Substitutions in a minibinder against a Synergistales DUF3240 protein

Target, a DUF3240 domain-containing protein from Synergistales: MKFVWIFCNQSIAPEIIELLESIEVDGYTVWRHVLGHHRGCRTHWADAVWPGENWAILVVENAGKAWYLTEELKKMKQRRAIHHAGLRVFVQDGELMV

Starting design, an 86-residue minibinder: SEAERKNRAALFRESRNFLKKGGSLKELISLLKTDDKEGLEKLEKFSKKKKLTKKEISQAASIITDIANDGDFKRVAAKLGFKLKN

Structure prediction before any mutation:
């Protein structure tokens, strides 16, 4: 199976959730209030205390649905002109054991 | 590869859209020459239903995309009218 990790700013999280629901994903897990830094960003920790709230979303799906999801997230990032650090998506292989 | 990922994404999207619009699952199954017997059996179970739920349609499209071989990709792409990437 594919583990799709989505790291995003809270401002775009609702649209991402809508996308997940539109393709009937089996489930997703959300971690709110995650902090992160990306090298080369102009974000200042002292200046960005509130805008720094990010979400991490985990979706586990088979390859077809997982690759569809990643392609749609690429389109969303381009269409909304999201900053490089504002939406990041990683995929890793894994097994569902229980 | 990027082309393989895009082709699997496209196959899922187009198969799901075809089924959502009332397209025949049996027609899609007839194009599959994969040797994945377990996957084909799962699809045959769906095809026996009078109507598929939205979730069942997505599940069927996912199975098609997972079991399809290179020839199946070409046959389904031709049927559904989309281009595969190299």
């Amino acid at each position: 199976m594919k583990f799709v990790w989505i790291f995003c700013n809270q401002s775009i999280a609702p649209e991402i959730i809508e996308l997940l629901e539109s393709i009937e994903v089996d489930g997703y897990t959300v971690w709110r209030h995650v902090l992160g830094h990306h090298r080369g960003c102009r974000t200042h920790w002292a200046d960005a205390v509130w805008p720094g709230e990010n979400w991490a979303i985990l979706v586990v799906e088979n390859a077809g649905k997982a690759w569809y999801l990643t392609e749609e997230l690429k389109k969303m990032k381009q269409r909304r002109a999201i900053h490089h650090a504002g939406l990041r998506v990683f995929v890793q292989d894994g097994e569902l054991m229980v | 590869s990027e082309a393989e990922r895009k082709n699997r994404a496209a196959l899922f999207r187009e198969s799901r859209n075809f089924l959502k619009k009332g397209g025949s699952l049996k027609e899609l199954i007839s194009l599959l020459k994969t040797d994945d017997k377990e996957g084909l059996e799962k699809l045959e179970k769906f095809s026996k239903k009078k109507k598929l739920t939205k979730k069942e349609i997505s599940q069927a499209a996912s199975i098609i995309t997972d079991i399809a071989n290179d020839g199946d990709f070409k046959r389904v792409a031709a049927k559904l009218g989309f281009k595969l990437k190299n």

The binder met the target with two helices. On helix 1, Arg5, Arg8 and Ala9 lay against target Trp67, and Ala9, Phe12 and Arg13 against target Tyr68. Binder Lys6 touched target Glu71, while binder Arg16 reached target Ser22, Ile23 and Glu24. Helix 4 faced the target's loop residues Glu24, Asp26 and Asn62, along with its helical Gly64.

All structures and binding effects described here were computed, not measured. Every substitution was made in the binder and judged against the current lead, initially the starting design.

1. Arg5 to Asp came out far behind in the prediction. The arginine had rested on target Trp67, and with aspartate the binder could not be placed reliably. A short, negative side chain is probably a poor substitute for a long cation beside an electron-rich indole ring.

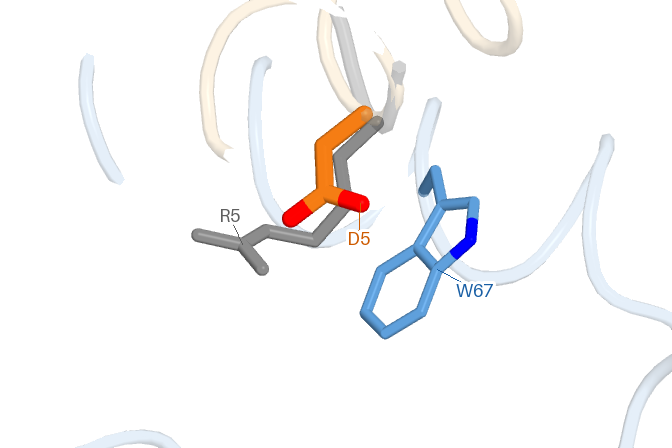
Binder Arg5 to Asp, overlaid on the earlier pose, with the old side chain gray, the new one orange and target Trp67 blue. Only one of the repeated predictions is pictured each time, with dashes for its possible hydrogen bonds; the text goes by what most predictions agree on, which may be fewer bonds.

2. Lys54 to Ala left the prediction about where it was. The lysine on helix 4 had leaned on target Glu24, which alanine only grazed, so that contact seemed to contribute little. Lys54 stayed.

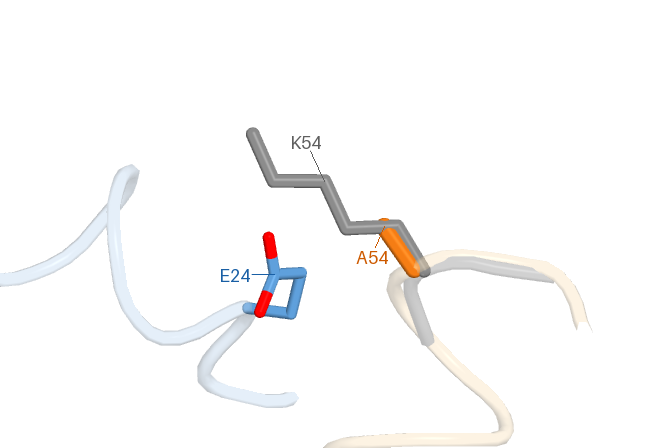
Binder Lys54 to Ala beside target Glu24.

3. Arg5 to Ala was predicted to destabilize the complex severely. No dependable binding mode remained once the side chain lying on target Trp67 was cut to a methyl group. Since alanine adds neither charge nor bulk, losing the arginine was apparently harmful in itself.

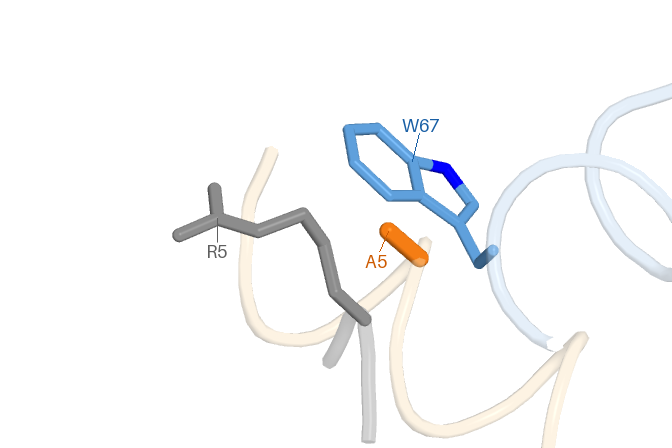
Binder Arg5 to Ala beside target Trp67.

4. With Ala9 to Tyr, the design fell far behind in the prediction. Ala9 had nestled against target Trp67 and Tyr68, and the variant had no well-defined placement. A phenol ring probably needed more room than helix 1 had so close to those aromatics.

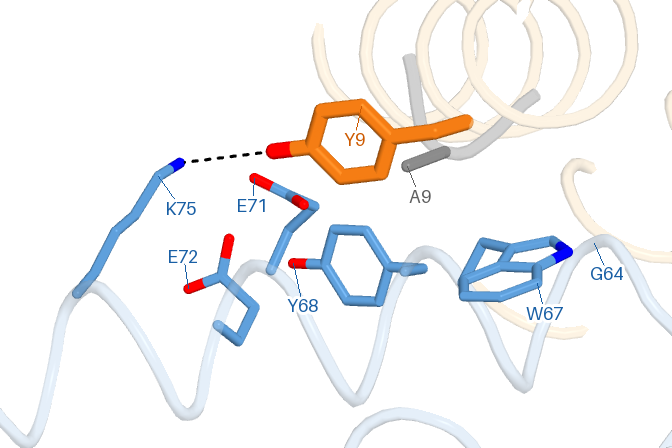
Binder Ala9 to Tyr among target Gly64, Trp67, Tyr68, Glu71, Glu72 and Lys75.

5. Arg5 to Phe brought a large predicted destabilization. In principle a phenyl ring could stack on target Trp67 where the arginine had been, but no trustworthy arrangement emerged. A flat side chain alone did not appear to be enough.

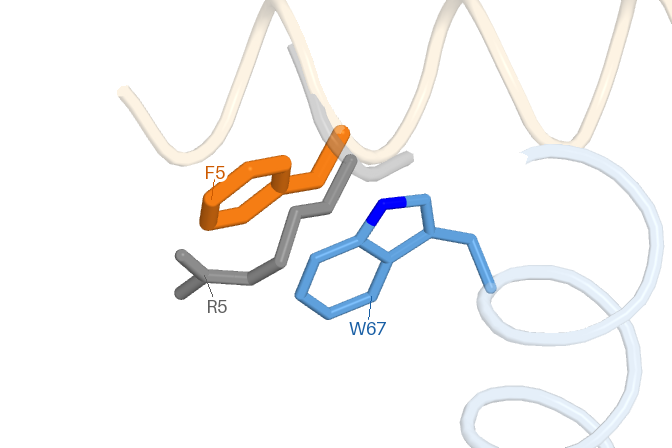
Binder Arg5 to Phe next to target Trp67.

6. Phe12 to Glu came out far behind the current lead in the prediction. The ring had covered target Gly64, Lys65 and Tyr68 in the middle of the site, and without it the binder's position became uncertain. Glutamate likely sacrificed that packing and put a charge where water had limited access.

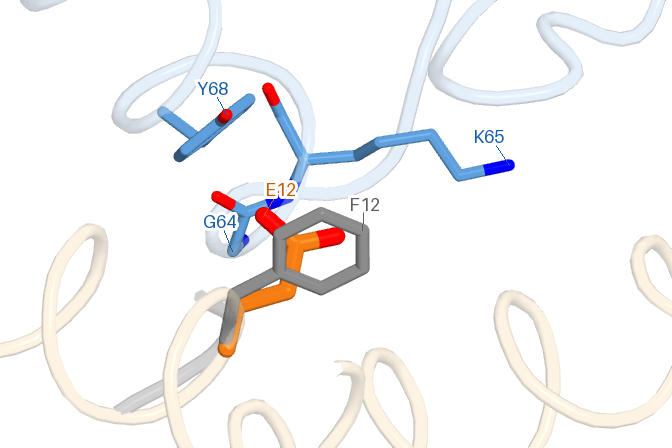
Binder Phe12 to Glu, overlaid on the earlier pose, with target Gly64, Lys65 and Tyr68.

7. Ala9 to Val was predicted to destabilize the complex greatly. The alanine's fit against target Trp67 and Tyr68 gave way to an unresolved binding mode. As with tyrosine, crowding was a plausible cause, and valine's branched side chain also suits a helix less well.

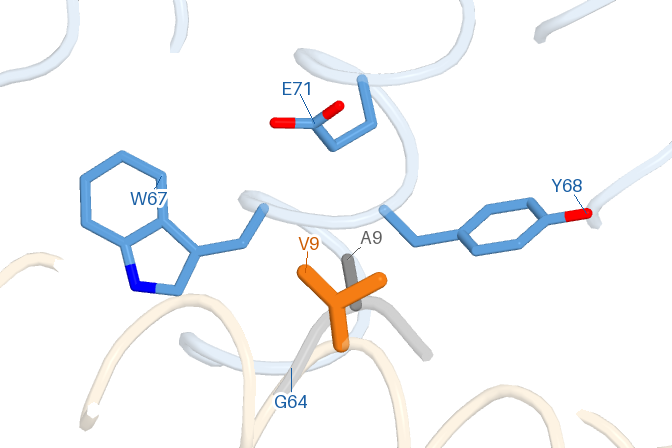
Binder Ala9 to Val with target Gly64, Trp67, Tyr68 and Glu71.

8. Arg5 to Leu landed far behind in the prediction. Leucine is hydrophobic and comfortable in helices, yet putting it opposite target Trp67 yielded no reliable complex. This suggested that the position needed arginine's reach, its positive charge or both.

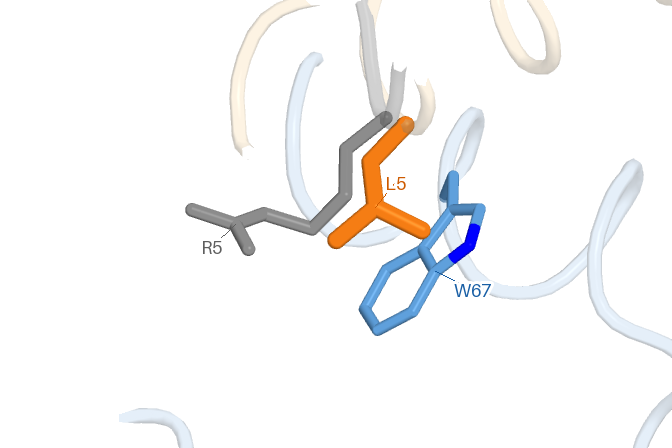
Binder Arg5 to Leu, overlaid on the earlier pose, with target Trp67.

9. Gly71 to Glu made no appreciable difference to the prediction. Neither residue at this position on binder helix 5 kept up a contact with the target, which fitted the neutral result. The starting design remained the current lead.

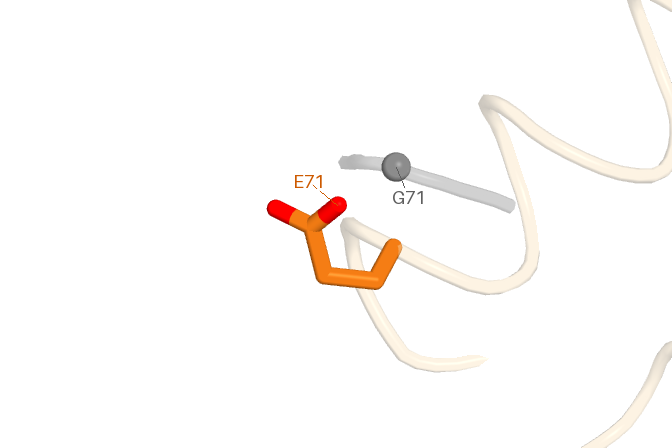
Binder Gly71 to Glu, with no target residue near enough to draw.

10. Gln59 to Asp came out ahead in the prediction and became the current lead. The glutamine on helix 4 had had no lasting partner, whereas aspartate formed a salt bridge with target Lys65, despite sitting near the negative target Asp26. Nearby contacts changed too: binder Phe12 reached target Ile23, and binder Ser58 traded its hydrogen bond to target Glu24 for one to the Ile23 backbone. Binder Arg16 lost its salt bridge to target Glu24, and binder Lys55 came near the positive target Lys65. The new ion pair and packing presumably outweighed these costs.

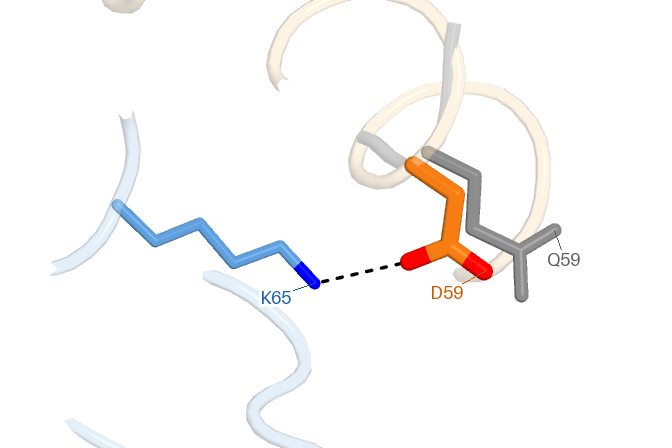
Binder Gln59 to Asp with target Lys65.

11. Thr65 to Ala was predicted to stabilize the complex and was carried forward with Asp59. Threonine had pressed on target Gly64, while alanine only brushed it. Glycine has no side chain, so a small partner may have let helix 4 settle more easily against the target backbone. Alanine's preference for helices may also have helped.

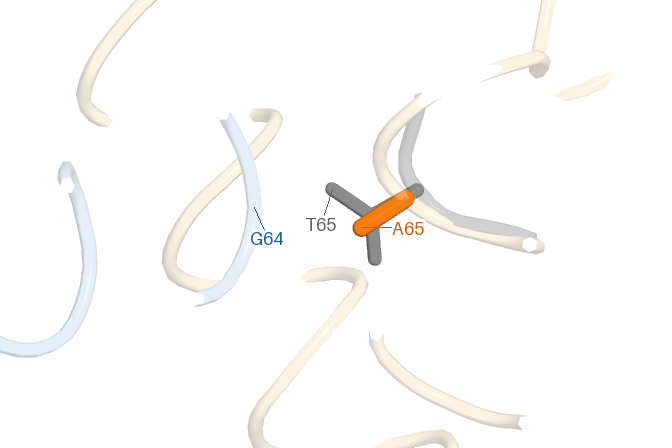
Binder Thr65 to Ala opposite target Gly64.

12. Arg16 to Leu came out level with the current lead in the prediction and was not kept. Arginine had hydrogen-bonded to the backbone of target Ser22 and lain against Ile23, whereas leucine made only glancing contact with Ile23. Those interactions appeared to be worth little on balance.

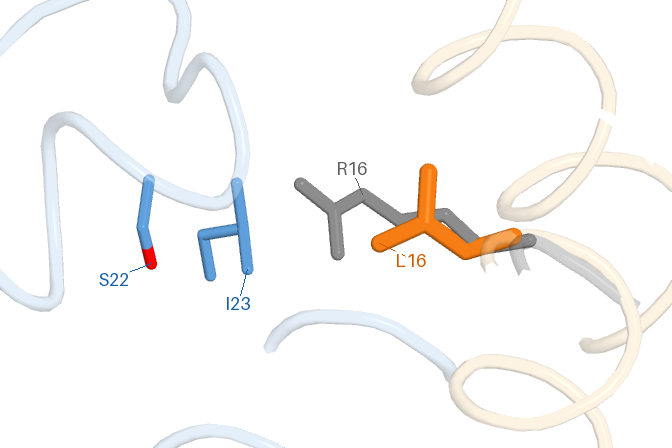
Binder Arg16 to Leu with target Ser22 and Ile23.

13. For Arg5 to Lys, predicted stability was essentially unchanged. Lysine preserved the packing on target Trp67. Binder Glu2 gained a salt bridge to target Lys74 but also approached target Glu71, and binder Lys55 was no longer close to target Lys65. The result fitted a need for a long, positive side chain, although lysine was tested on a better lead than the earlier replacements, which may have cushioned the change. Arg5 stayed.

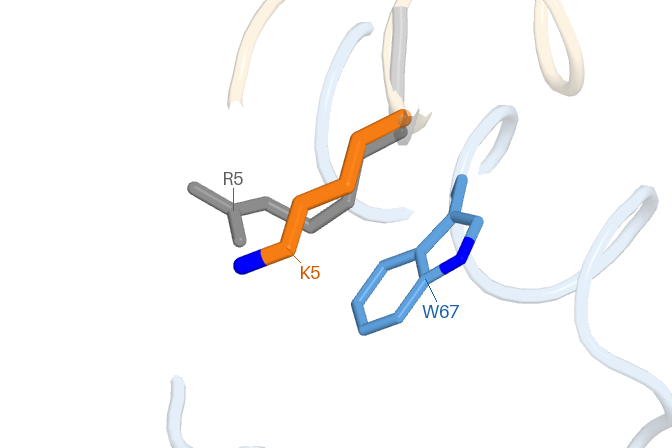
Binder Arg5 to Lys beside target Trp67.

14. Phe12 to Met put the design far behind in the prediction. By now the phenylalanine spanned target Ile23, Gly64, Lys65 and Tyr68, and the methionine variant found no convincing placement. Hydrophobicity alone seemed insufficient, pointing to a need for the ring's broad, rigid shape.

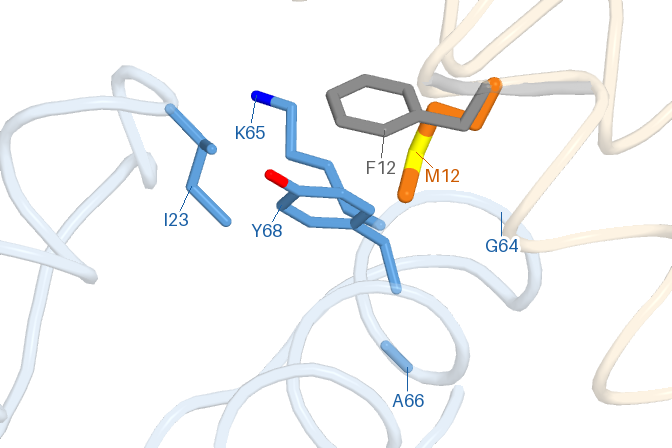
Binder Phe12 to Met, overlaid on the earlier pose, with target Ile23, Gly64, Lys65, Ala66 and Tyr68.

15. Ala65 to Ile was predicted to destabilize the complex sharply. Isoleucine restored fuller contact with target Gly64, much as threonine had provided. Both branched residues fared worse than alanine, suggesting that bulk here acted as a wedge between the proteins.

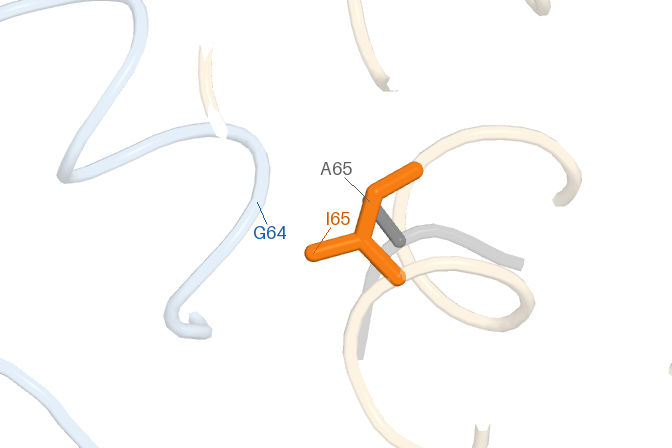
Binder Ala65 to Ile opposite target Gly64.

16. Arg8 to Ile moved ahead in the prediction, joining Asp59 and Ala65 in the current lead. Isoleucine kept the arginine's contact with target Trp67 and added one with target Ala63. Better coverage of this nonpolar patch probably explained the gain, which came despite the loss of a hydrogen bond that binder Ser58 had been making to target Lys65.

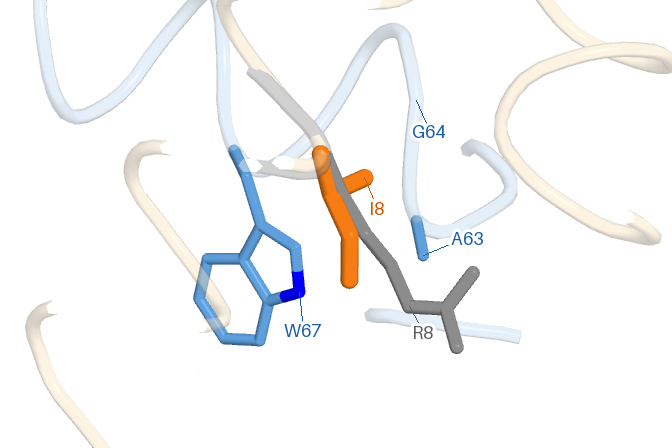
Binder Arg8 to Ile with target Ala63, Gly64 and Trp67.

17. Ser58 to Tyr came out behind in the prediction. Tyrosine lay against target Ile23 and Glu24 but gave up serine's hydrogen bond to the Ile23 backbone. Binder Phe12 also lost touch with Ile23, and binder Arg16 switched its hydrogen bond from the target's Ser22 backbone to its Tyr68. The large ring seemed to disturb a close fit, and Ser58 was retained.

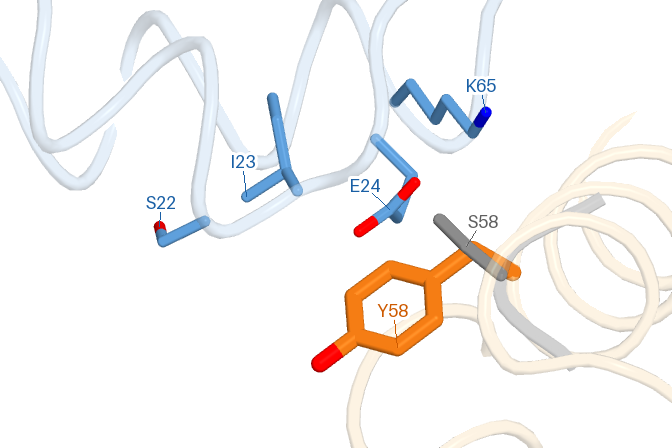
Binder Ser58 to Tyr with target Ser22, Ile23, Glu24 and Lys65.

18. Lys54 to Arg was predicted to be about neutral. In the current lead, lysine both rested on target Glu24 and formed a salt bridge with it, and arginine did the same. The two cations looked interchangeable, and the substitution was not adopted.

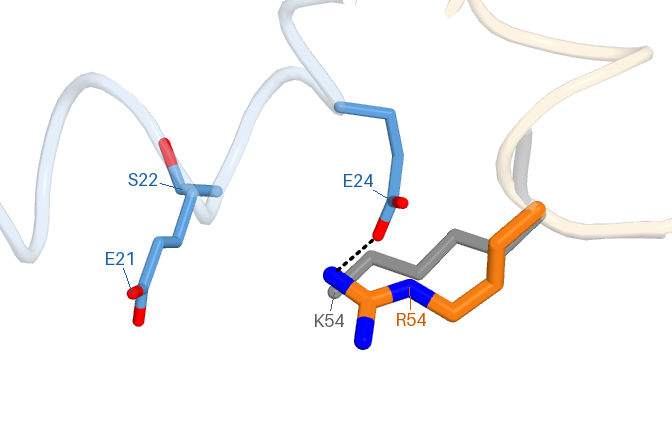
Binder Lys54 to Arg with target Glu21, Ser22 and Glu24.

19. Asp66 to Pro was predicted to destabilize the complex heavily. Aspartate had touched target Asn62 and hydrogen-bonded to the backbone of target Ala63 and Gly64. Proline held no lasting contact, and the binder shifted: its Lys6, Ala9 and Phe12 parted from target Glu71, Tyr68 and Ile23, respectively. Binder Phe12 now met target Trp67, and binder Glu4 paired with target Lys2 while nearing the negative target Asp93. Proline likely removed a polar anchor and may have distorted helix 4 as well.

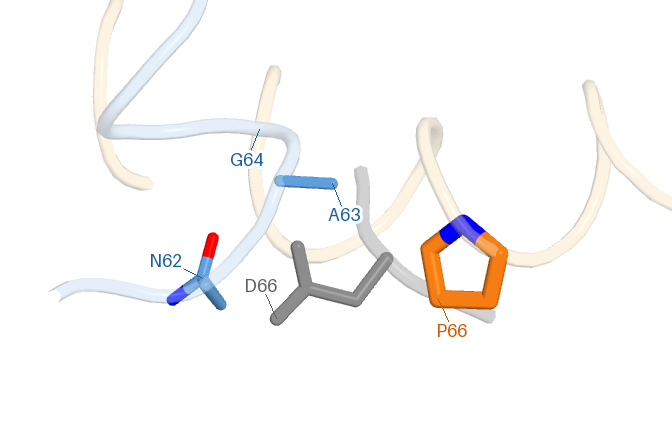
Binder Asp66 to Pro with target Asn62, Ala63 and Gly64.

The best design overall combined Gln59 to Asp, Thr65 to Ala and Arg8 to Ile. It came out far ahead of the starting design in the prediction, with a confidently modelled interface.

Final sequence: SEAERKNIAALFRESRNFLKKGGSLKELISLLKTDDKEGLEKLEKFSKKKKLTKKEISDAASIIADIANDGDFKRVAAKLGFKLKN

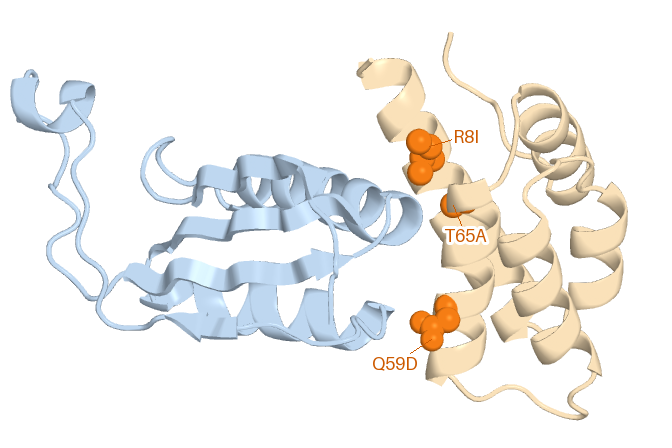
The whole final complex, with the target pale blue, the binder pale orange and the side chains that differ from the start as orange spheres.

The predictions favor a binder whose helix 1 fits closely over target Trp67 and Tyr68. That means a long cation at position 5 (Arg or Lys), Ile at 8 to extend the packing to target Ala63, a small Ala at 9, and Phe at 12 to span target Ile23 and the surface from Gly64 to Tyr68. On helix 4, they favor Ser58 and Asp66 for hydrogen bonds to the target backbone, Asp59 to pair with target Lys65, and a small Ala65 opposite target Gly64.

Binder positions 16, 54 and 71 tolerated the substitutions tried. The changes to avoid, by these predictions, are acidic or nonpolar residues at binder position 5, added bulk at 9, 58 or 65, loss of the aromatic ring at 12, and proline at 66.